Designing a minibinder against a DUF6285 domain protein

The target is a DUF6285 domain-containing protein from Pseudomonadota, possibly just one domain of it.

Target sequence: MQDHPTPAEILESVATFLRDVVPSKLPPREAFDARVAANAVELVRRQLALNAETTQQDDAERQRLRSLLGSHGSLEELNQQLCARIAAGQLGLDDRELMEHLWTTTLAKVAVDQPTYASYQRTLAGRAGKE

Starting binder: SKEEEKMAIELLADVIESAENGNLNAGLIMSFINLWQAFFGNSSETYREIIKKLKRLKKAVEEFDNEEARKLIKEIKKLLKEVSS

A model of the two together, with the target as the first chain:
């Protein structure tokens, strides 16, 4: 059943109002709060949308972390373990598997968040040249 | 490599500018914490301070503490200018 506006359309409308209208009418601190709310609504909208690529990316991230760490857990738990292992010197720049994981994960998340940023596009171009 | 270090710095600077506009994403921040720890965990104090502030920022975002997040974002941006020159 597809009633309009859909939940996603409602959330998009609310986020647009909070991002595009409300901040110009508020002092700086409250304007920041409004933009944070708009982005939080956008995160919920993306979570509610079915997206096979996002699910596949999370599964791949989890599998790479499992290989690097030899453990199971939530992405949050695994990423905390990874941070601790790197900080302790147990994994580092010379670990090819680690560095491929870090770049793959970071670039995938930036692609969802900021695909048009020049720094991201330059990074893609530089890595593509290293096939 | 030095090219990869430059890329990691430039990417974070853009992410922090987006965060200044309210785009707060804890998962993205976590990814940069790990990336920066790998590249810069044994670097000068400024780089290590950025890592510490990113960890605090992630916590502030998860806790919906906008005041702390806003403060940390400004501090990280200042520190990034020091390492970008």
């Amino acid at each position: 059943m597809q009633d309009h506006p859909t939940p996603a359309e409602i959330l998009e409308s609310v986020a647009t109002f909070l991002r595009d209208v409300v901040p110009s009418k508020l002092p700086p601190r409250e304007a920041f709060d409004a933009r944070v709310a708009a982005n939080a609504v956008e995160l919920v909208r993306r979570q509610l949308a079915l997206n096979a690529e996002t699910t596949q990316q999370d599964d791949a991230e989890r599998q790479r972390l499992r290989s690097l760490l030899g453990s199971h857990g939530s992405l949050e738990e695994l990423n905390q373990q990874l941070c601790a292992r790197i900080a302790a010197g147990q994994l580092g720049l010379d670990d090819r598997e680690l560095m491929e994981h870090l770049w793959t994960t970071t670039l995938a998340k930036v692609a969802v968040d900021q695909p048009t940023y020049a720094s991201y596009q330059r990074t893609l171009a530089g890595r593509a040249g290293k096939e | 490599s030095k090219e990869e270090e430059k890329m990691a710095i430039e990417l974070l600077a853009d992410v922090i500018e987006s965060a200044e506009n309210g785009n707060l994403n804890a998962g993205l921040i976590m990814s940069f914490i790990n990336l920066w720890q790998a590249f810069f965990g044994n670097s000068s104090e400024t780089y290590r301070e950025i890592i510490k502030k990113l960890k605090r920022l992630k916590k502030a975002v998860e806790e919906f503490d906008n005041e702390e997040a806003r403060k940390l974002i400004k501090e990280i941006k200042k520190l990034l200018k020091e390492v970008s020159s």

All structures and outcomes here are computed predictions, without experimental confirmation.

Q: The binder's Asn34, in helix 2, hydrogen-bonds to the target's Asn79 and Cys83 backbone and rests against Leu82 and Cys83. After p.Asn34Leu, does the binder attach better than before?

A: Yes, it is predicted to attach better, and this mutant becomes the working design. Leucine gives up the hydrogen bonds but touches all three target residues and also Leu102, while binder Ala38 gains contact with target Met99. This largely nonpolar patch probably rewards hydrophobic packing more than an amide's bonds.

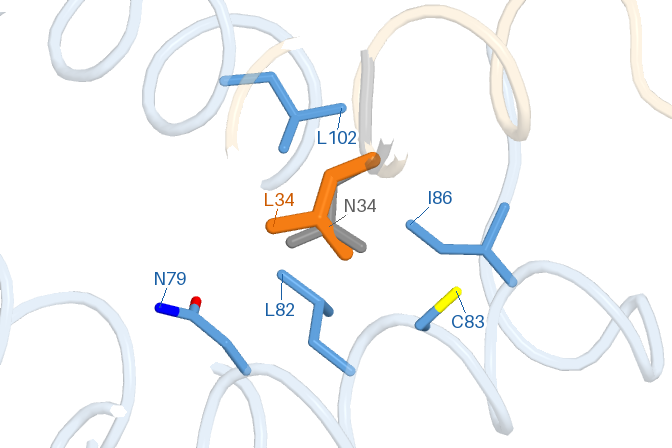
Binder p.Asn34Leu beside target Asn79, Leu82, Cys83 and Leu102, with the old side chain gray, the new one orange and the target's residues blue. In every panel, a dashed line is a polar contact in that particular model; the text follows the consensus of the predictions, so the two can differ.

Q: The binder's loop residue Asn23 contacts target Asn39 and hydrogen-bonds to Asp113. Its Ser31, in helix 2, lies against target Thr106, and its Lys55, in helix 3, grazes target Cys83. How does p.Asn23Phe + p.Ser31Val + p.Lys55Leu affect complex formation?

A: It is predicted to be disfavoured, so the working design stands. Val31 reaches target Thr105, Thr106 and Lys109, but Phe23 loses the bond to Asp113 and Leu55 finds no lasting partner. The lost bond may matter, though the three effects cannot be separated.

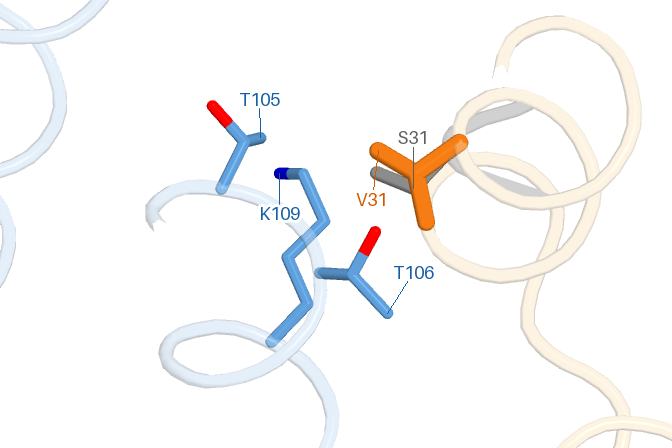
Binder p.Ser31Val with target Thr105, Thr106 and Lys109.

Q: Binder Ala8, in helix 1, brushes target Trp103. In helix 2, Leu34 fills its patch around target Cys83, and Phe39 sits against target Leu93, Met99 and Trp103. Which binds more strongly, p.Ala8Glu + p.Leu34Lys + p.Phe39Asn or the working design?

A: The working design, by prediction, and it is kept. Glu8 meets target Trp103 and Lys34 hydrogen-bonds to Asn79, but the lysine leaves Leu82, and the binder's new Asn39 hardly reaches Leu93 or Met99. Polar groups probably suit these greasy surfaces poorly.

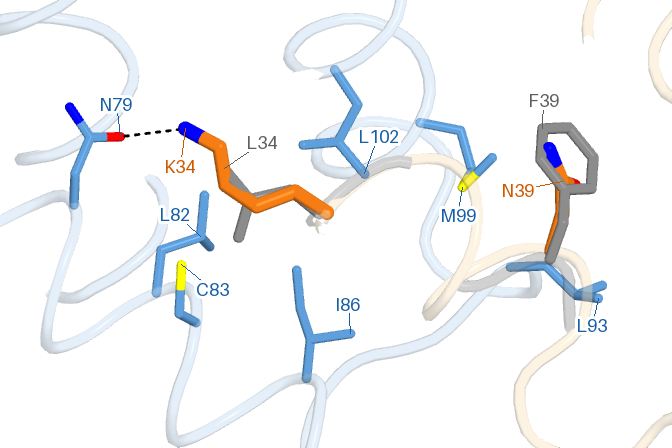
Binder p.Leu34Lys + p.Phe39Asn with target Asn79, Leu82, Cys83, Leu93 and Met99.

Q: Along binder helix 2, Met30 touches target Asn79, Gln37 touches Ile86 and Ala87, and Phe39 touches Leu93, Met99 and Trp103. Does p.Met30Glu + p.Gln37Met + p.Phe39Tyr improve attachment?

A: Yes, the binder is predicted to attach better, and all three substitutions enter the working design. Glu30 still touches target Asn79, Met37 adds Cys83, and Tyr39 keeps the ring's contacts while hydrogen-bonding to Trp103. Extra nonpolar contact and the new bond are both plausible contributors.

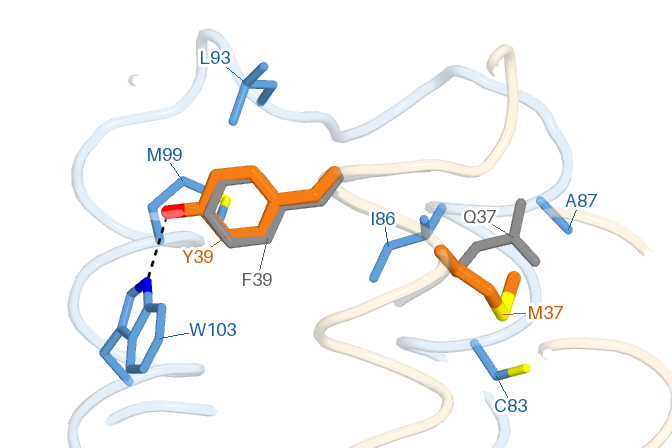
Binder p.Gln37Met + p.Phe39Tyr with target Cys83, Ile86, Ala87, Leu93, Met99 and Trp103.

Q: Binder Asn23 links target Asn39 and Asp113, while binder Met37 covers target Cys83, Ile86 and Ala87. Predict the effect of p.Asn23Ala + p.Met37Lys on complex formation.

A: It is predicted to be strongly disfavoured, and the mutant is dropped. Ala23 cannot bond to target Asp113, binder Gly22 loses its backbone bond to target Asn39, and Lys37 retains only Cys83. A loosened loop and a charge beside a nonpolar patch could both contribute.

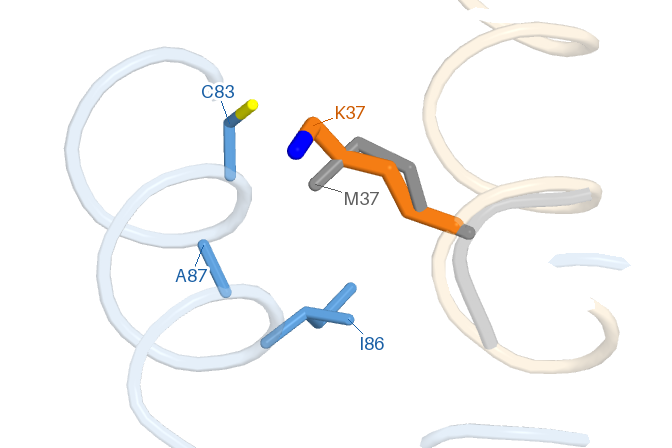
Binder p.Met37Lys with target Cys83, Ile86 and Ala87.

Q: Binder Met7, in helix 1, rests on target Thr123 and Gly126, and binder Glu67, in helix 4, forms a salt bridge with target Arg29. How does p.Met7Gly + p.Glu67Asp rank against the working design?

A: They look equivalent in predicted binding, so nothing is carried forward. Gly7 only skims target Trp103 and Thr123, while Asp67 preserves the salt bridge. The methionine's contacts seem dispensable, unless the two changes offset each other.

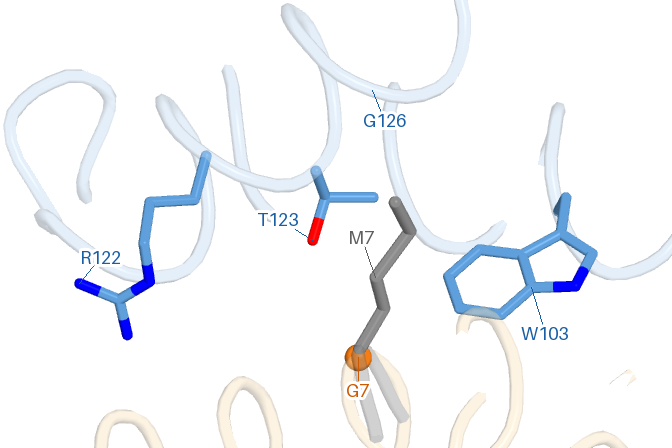
Binder p.Met7Gly with target Trp103, Arg122, Thr123 and Gly126.

Q: The binder's loop residue Leu24 nestles against target Phe32 and Val36. Does the binder attach better after p.Leu24Asn?

A: No, it is predicted to attach less well, and leucine stays. Asparagine makes only glancing contact with those residues, and neighbouring binder Asn23 loses its bond to target Asp113. A short polar side chain probably cannot cover this nonpolar surface.

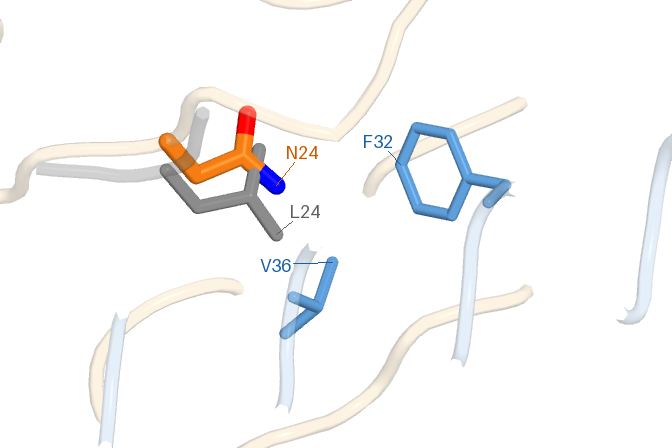
Binder p.Leu24Asn with target Phe32 and Val36.

Q: Binder Leu24 contacts target Phe32 and Val36, and binder Ser31 contacts target Thr106. What does p.Leu24Arg + p.Ser31Gln do to complex formation?

A: It is predicted to be favoured, and this becomes the working design. Arg24 keeps contact with target Val36, presumably through its long aliphatic stem. Gln31 lies along target Thr105, Thr106 and Lys109, hydrogen-bonding to Thr106 and the Leu102 backbone. Elsewhere, binder Asn25 gains target Leu43 and binder Phe64 gains Val36 and Ala37, although Asn23 lets go of Asp113. Glutamine's reach is an attractive explanation, but this pair does not isolate it.

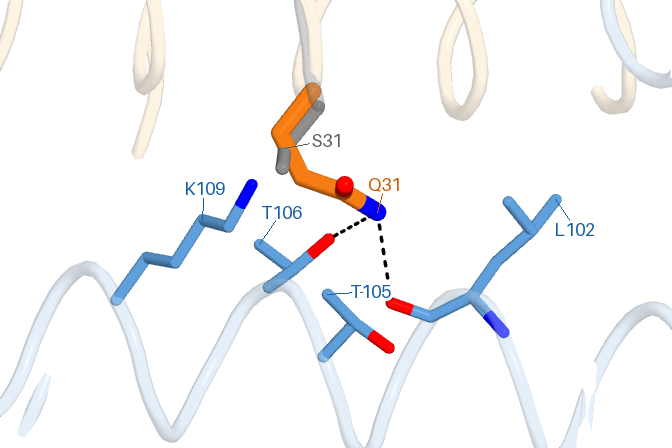
Binder p.Ser31Gln with target Leu102, Thr105, Thr106 and Lys109.

Q: Binder Ser18, in helix 1, just reaches target Gln114 and Tyr117, while binder Leu35, in helix 2, presses on target Leu102 and Trp103. Which is the stronger binder, p.Ser18Val + p.Leu35Gln or the working design?

A: The working design is predicted to be stronger and remains. Val18 makes fuller contact with both its neighbours. Gln35 keeps target Trp103 and hydrogen-bonds to Thr106, but leaves Leu102. That bond may not repay the cost of placing an amide among hydrophobic residues.

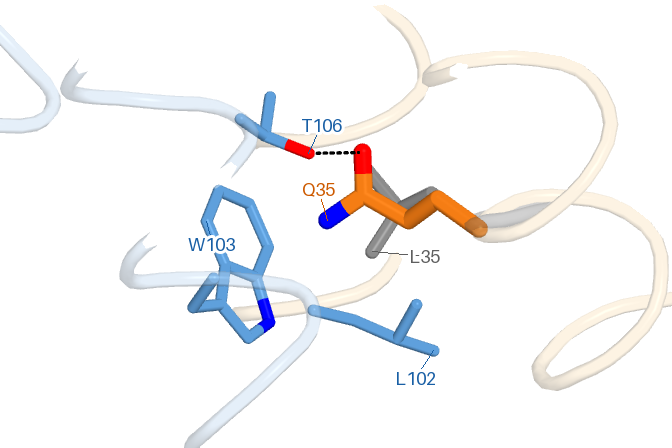
Binder p.Leu35Gln with target Leu102, Trp103 and Thr106.

Q: Binder Asp14, in helix 1, touches target Tyr117 and hydrogen-bonds to Ser119. Binder Ser18 skirts target Gln114 and Tyr117, and the loop's Asn25 touches target Leu43 and bonds to Asp113. Is attachment better after p.Asp14Phe + p.Ser18Thr + p.Asn25Asp?

A: No, it is predicted to be far poorer, and the mutant is set aside. The binder adopts a different pose, with Phe14 on target Trp103, Thr106 and Leu107, Thr18 on Val110, and Asp25 salt-bridged to Lys109. Losing two polar anchors, with Asp113 likely to repel an aspartate, may explain the shift.

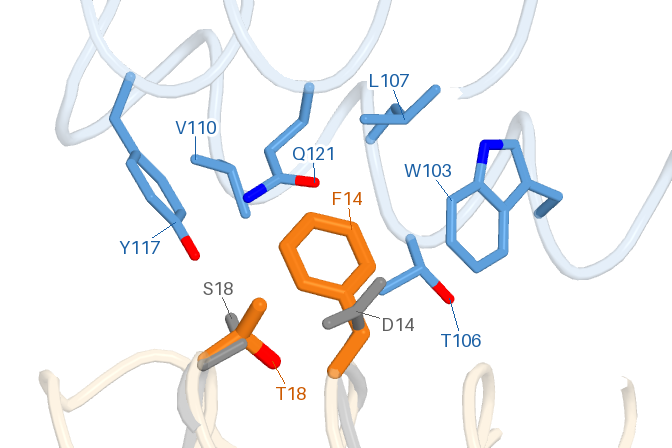
Binder p.Asp14Phe + p.Ser18Thr, the old binder laid onto the new pose, with target Trp103, Thr106, Leu107, Val110 and Tyr117.

Q: Binder Gln31 lies along target Thr105, Thr106 and Lys109, bonding to Thr106 and the Leu102 backbone. Predict how p.Gln31Leu affects complex formation.

A: It is predicted to be strongly disfavoured, so glutamine stays. Leucine touches target Thr105 and Lys109 but makes neither hydrogen bond, and binder Phe32 loses target Val110. This lone substitution suggests that the site needs a polar tip, which nonpolar bulk cannot replace.

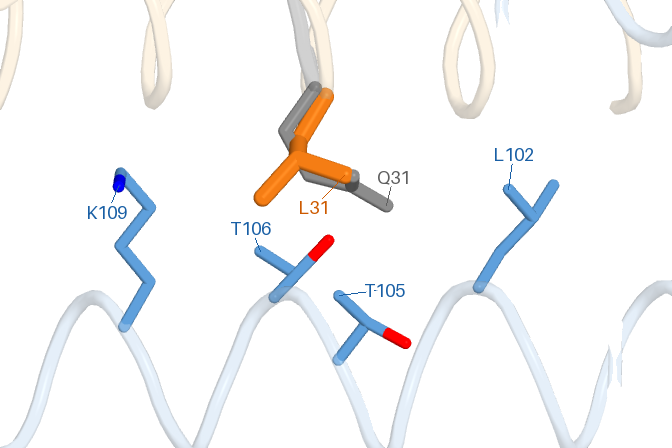
Binder p.Gln31Leu with target Leu102, Thr105, Thr106 and Lys109.

Q: In binder helix 4, Asn66 hydrogen-bonds to target Asp33, while Arg70 forms a salt bridge with Asp33 and leans on Arg29 despite their like charges. Rank p.Asn66Asp + p.Arg70Asn against the working design.

A: The working design is predicted to bind more strongly and is retained. Asp66 sets a negative charge near target Asp33, Asn70 merely grazes target Phe32, and binder Phe64 loses its contacts. Trading attraction to Asp33 for repulsion is a likely cause.

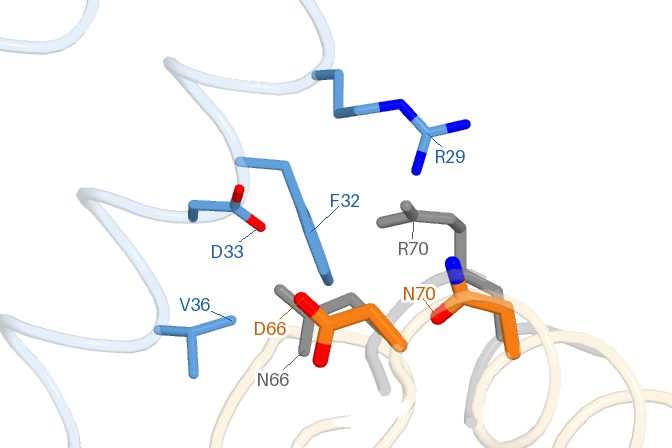
Binder p.Asn66Asp + p.Arg70Asn with target Arg29, Phe32, Asp33 and Val36.

Q: Binder Glu10, in helix 1, forms a salt bridge with target Arg122, and binder Gln31 bonds to target Leu102 and Thr106. Does p.Glu10Trp + p.Gln31Ser help the binder attach?

A: No, it is predicted to attach less well, and neither substitution is kept. Trp10 lies against target Arg122 without the charge pairing. Ser31 touches Thr106 and bonds to Lys109, but seems too short to reproduce glutamine's bonds. Either loss could be responsible.

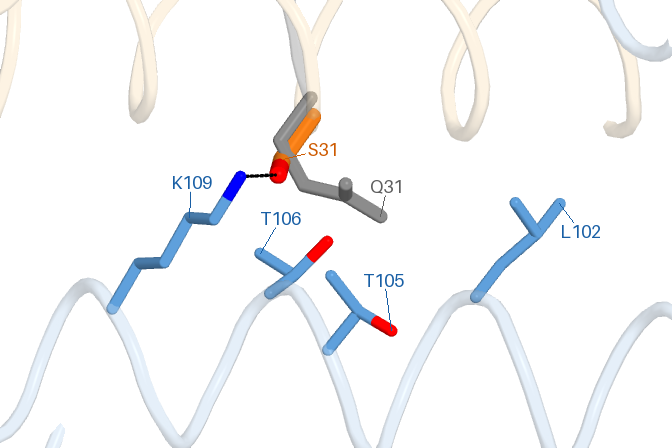
Binder p.Gln31Ser with target Leu102, Thr105, Thr106 and Lys109.

Q: In binder helix 2, Gln31 bonds to target Leu102 and Thr106, Met37 covers Cys83, Ile86 and Ala87, and Tyr39 bonds to Trp103. What follows for complex formation from p.Gln31Ser + p.Met37Gln + p.Tyr39Phe?

A: It is predicted to be strongly disfavoured, leaving the working design unchanged. Ser31 again bonds to target Lys109 instead, Gln37 loses Cys83, and Phe39 keeps its packing without the hydrogen bond. All three restore starting residues, so the result supports their replacements as a group.

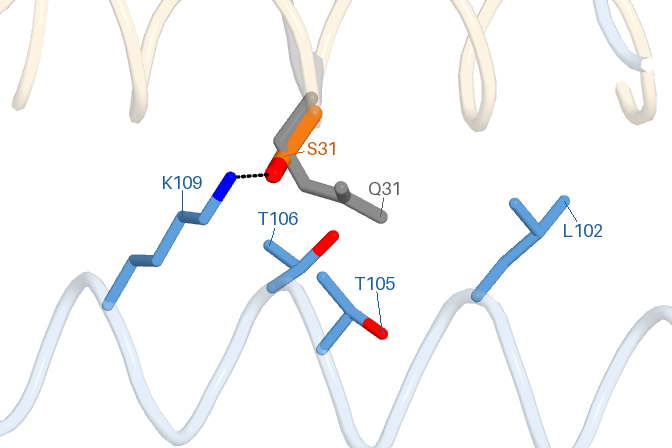
Binder p.Gln31Ser with target Leu102, Thr105, Thr106 and Lys109.

Q: Binder Glu20, in helix 1, brushes target Phe32, and binder Asn23 hydrogen-bonds to target Asn39. Binder Leu28, in helix 2, sits against target Lys109, Val110 and Asp113. Which binds more strongly, p.Glu20Ser + p.Asn23Leu + p.Leu28Glu or the working design?

A: The working design, by a wide predicted margin, so it stays. Ser20 remains peripheral, and Leu23 bonds to target Asn39 through its backbone. Glu28 loses Val110 and brings its charge close to Asp113, a plausible penalty. Binder Leu11 also slips off target Trp103 and Thr123.

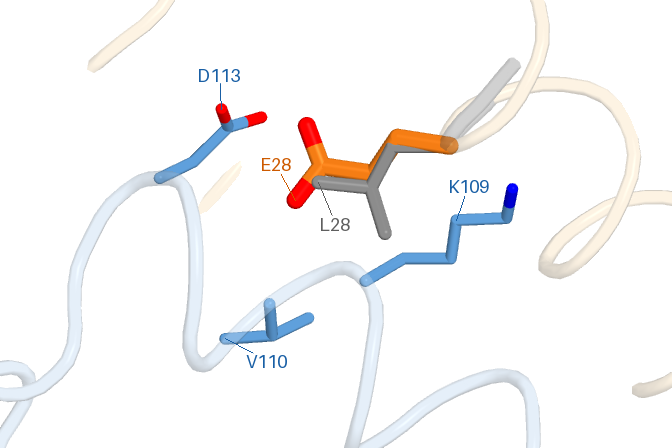
Binder p.Leu28Glu with target Lys109, Val110 and Asp113.

Q: Binder Leu11, in helix 1, fits among target Trp103, Ser119, Tyr120 and Thr123. In helix 2, Ala38 touches target Met99 and Tyr39 bonds to Trp103. Does the binder attach better with p.Leu11Gln + p.Ala38Leu + p.Tyr39Phe?

A: No, predicted attachment is much weaker, and the mutant is discarded. Gln11 bonds to target Thr123 but abandons both aromatic rings, and Phe39 cannot bond to Trp103. Leu38 spreads across target Gly92, Leu93, Leu98, Met99 and Leu102. Those added contacts may fail to offset the losses, or may reflect crowding.

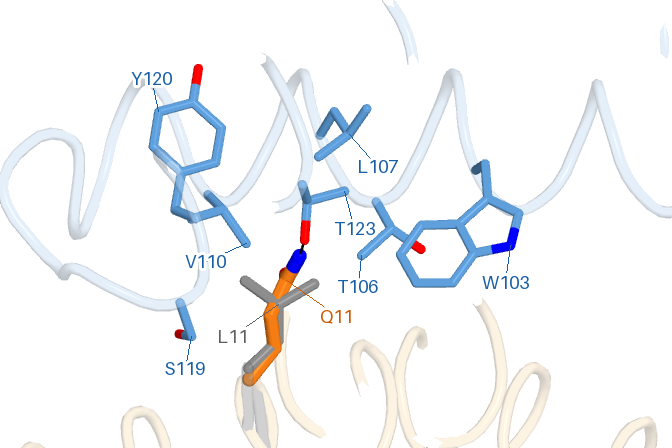
Binder p.Leu11Gln with target Trp103, Ser119, Tyr120 and Thr123.

Q: Binder Leu34 now rests on target Leu82 and Cys83, and binder Arg70 contacts target Arg29 and pairs with Asp33. Predict the effect of p.Leu34Ile + p.Arg70Lys on complex formation.

A: It is predicted to be disfavoured, and the working design holds. Ile34 keeps both contacts and adds target Asn79, whereas Lys70 makes no stable contact. The missing salt bridge is the more visible loss, though isoleucine's branching may also suit the helix less well.

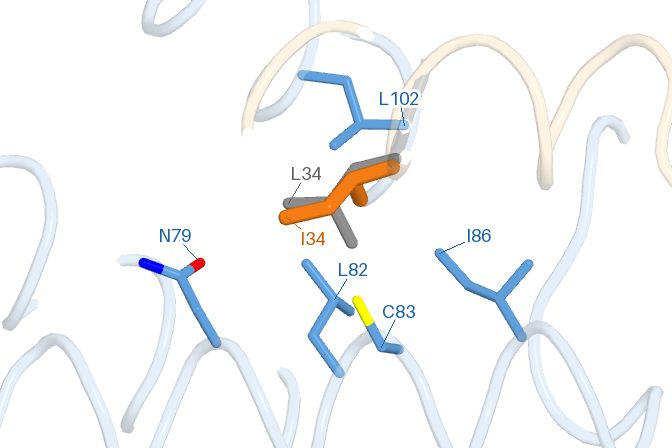
Binder p.Leu34Ile with target Asn79, Leu82, Cys83 and Leu102.

Q: Binder Arg70 lies against target Arg29 and forms a salt bridge with Asp33. How does p.Arg70Tyr rank against the working design?

A: The working design is predicted to be stronger, so arginine stays. Tyrosine finds no consistent partner on the target. Since asparagine and lysine also fail to engage Asp33, arginine's length and broad charged head probably both matter.

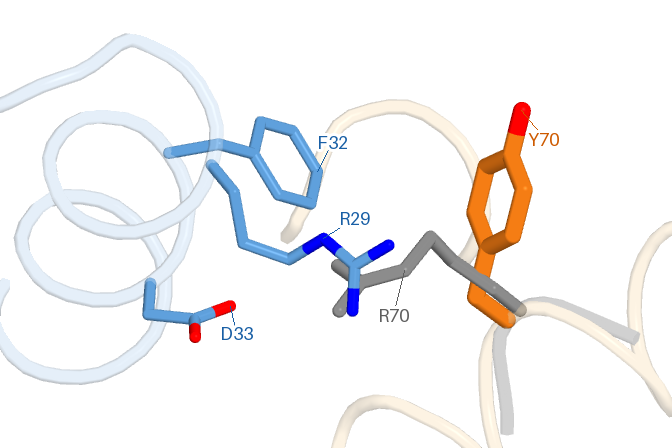
Binder p.Arg70Tyr with target Arg29, Phe32 and Asp33.

Q: The binder's loop residue Phe64 lies on target Val36 and Ala37. Does p.Phe64Leu make the binder attach better?

A: No, predicted attachment is about as before, and phenylalanine is retained. Leucine only lightly touches target Val36 and Ala40, suggesting that close packing here contributes little.

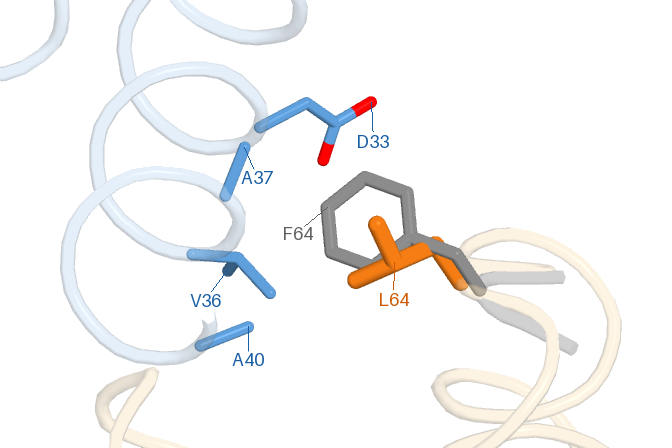
Binder p.Phe64Leu with target Asp33, Val36, Ala37 and Ala40.

The best design overall carries p.Leu24Arg + p.Met30Glu + p.Ser31Gln + p.Asn34Leu + p.Gln37Met + p.Phe39Tyr. It is predicted to bind far better than the starting binder, with a confidently modelled interface.

Final binder: SKEEEKMAIELLADVIESAENGNRNAGLIEQFILLWMAYFGNSSETYREIIKKLKRLKKAVEEFDNEEARKLIKEIKKLLKEVSS

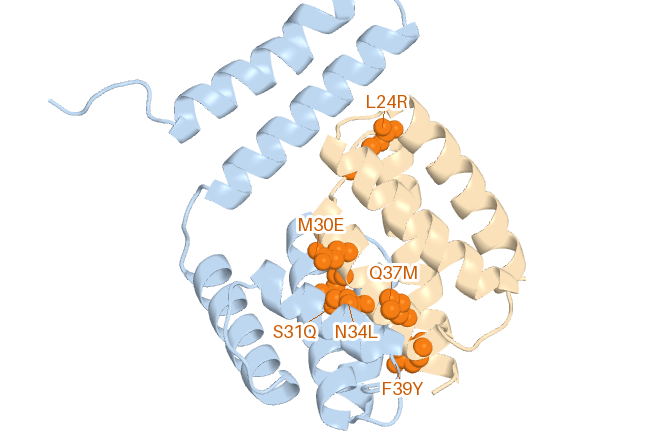
The whole final complex, with the target pale blue, the binder pale orange and side chains that differ from the start as orange spheres.

The predictions favour a binder whose helix 2 carries much of the interface. Single substitutions support leucine at binder position 34, against target Leu82 and Cys83, and glutamine at 31, bonding to target Thr106 and the Leu102 backbone. They also support arginine at 70, paired with target Asp33, and a side chain at 24 long enough to reach target Val36.

Combined substitutions suggest, less firmly, keeping binder Leu11, Leu28, Leu35 and Met37 hydrophobic, with Tyr39 both packing against and bonding to target Trp103. Around them, the modelled interface uses binder Glu10, Asp14, Asn23 and Asn25 as polar partners for target Arg122, Ser119, Asn39 and Asp113, respectively. Binder positions 7 and 64 appear more tolerant.

The predictions argue against polar or charged groups on the hydrophobic patches, acidic residues facing target Asp33 or Asp113, and giving up the hydrogen bonds of binder Gln31 for nonpolar bulk.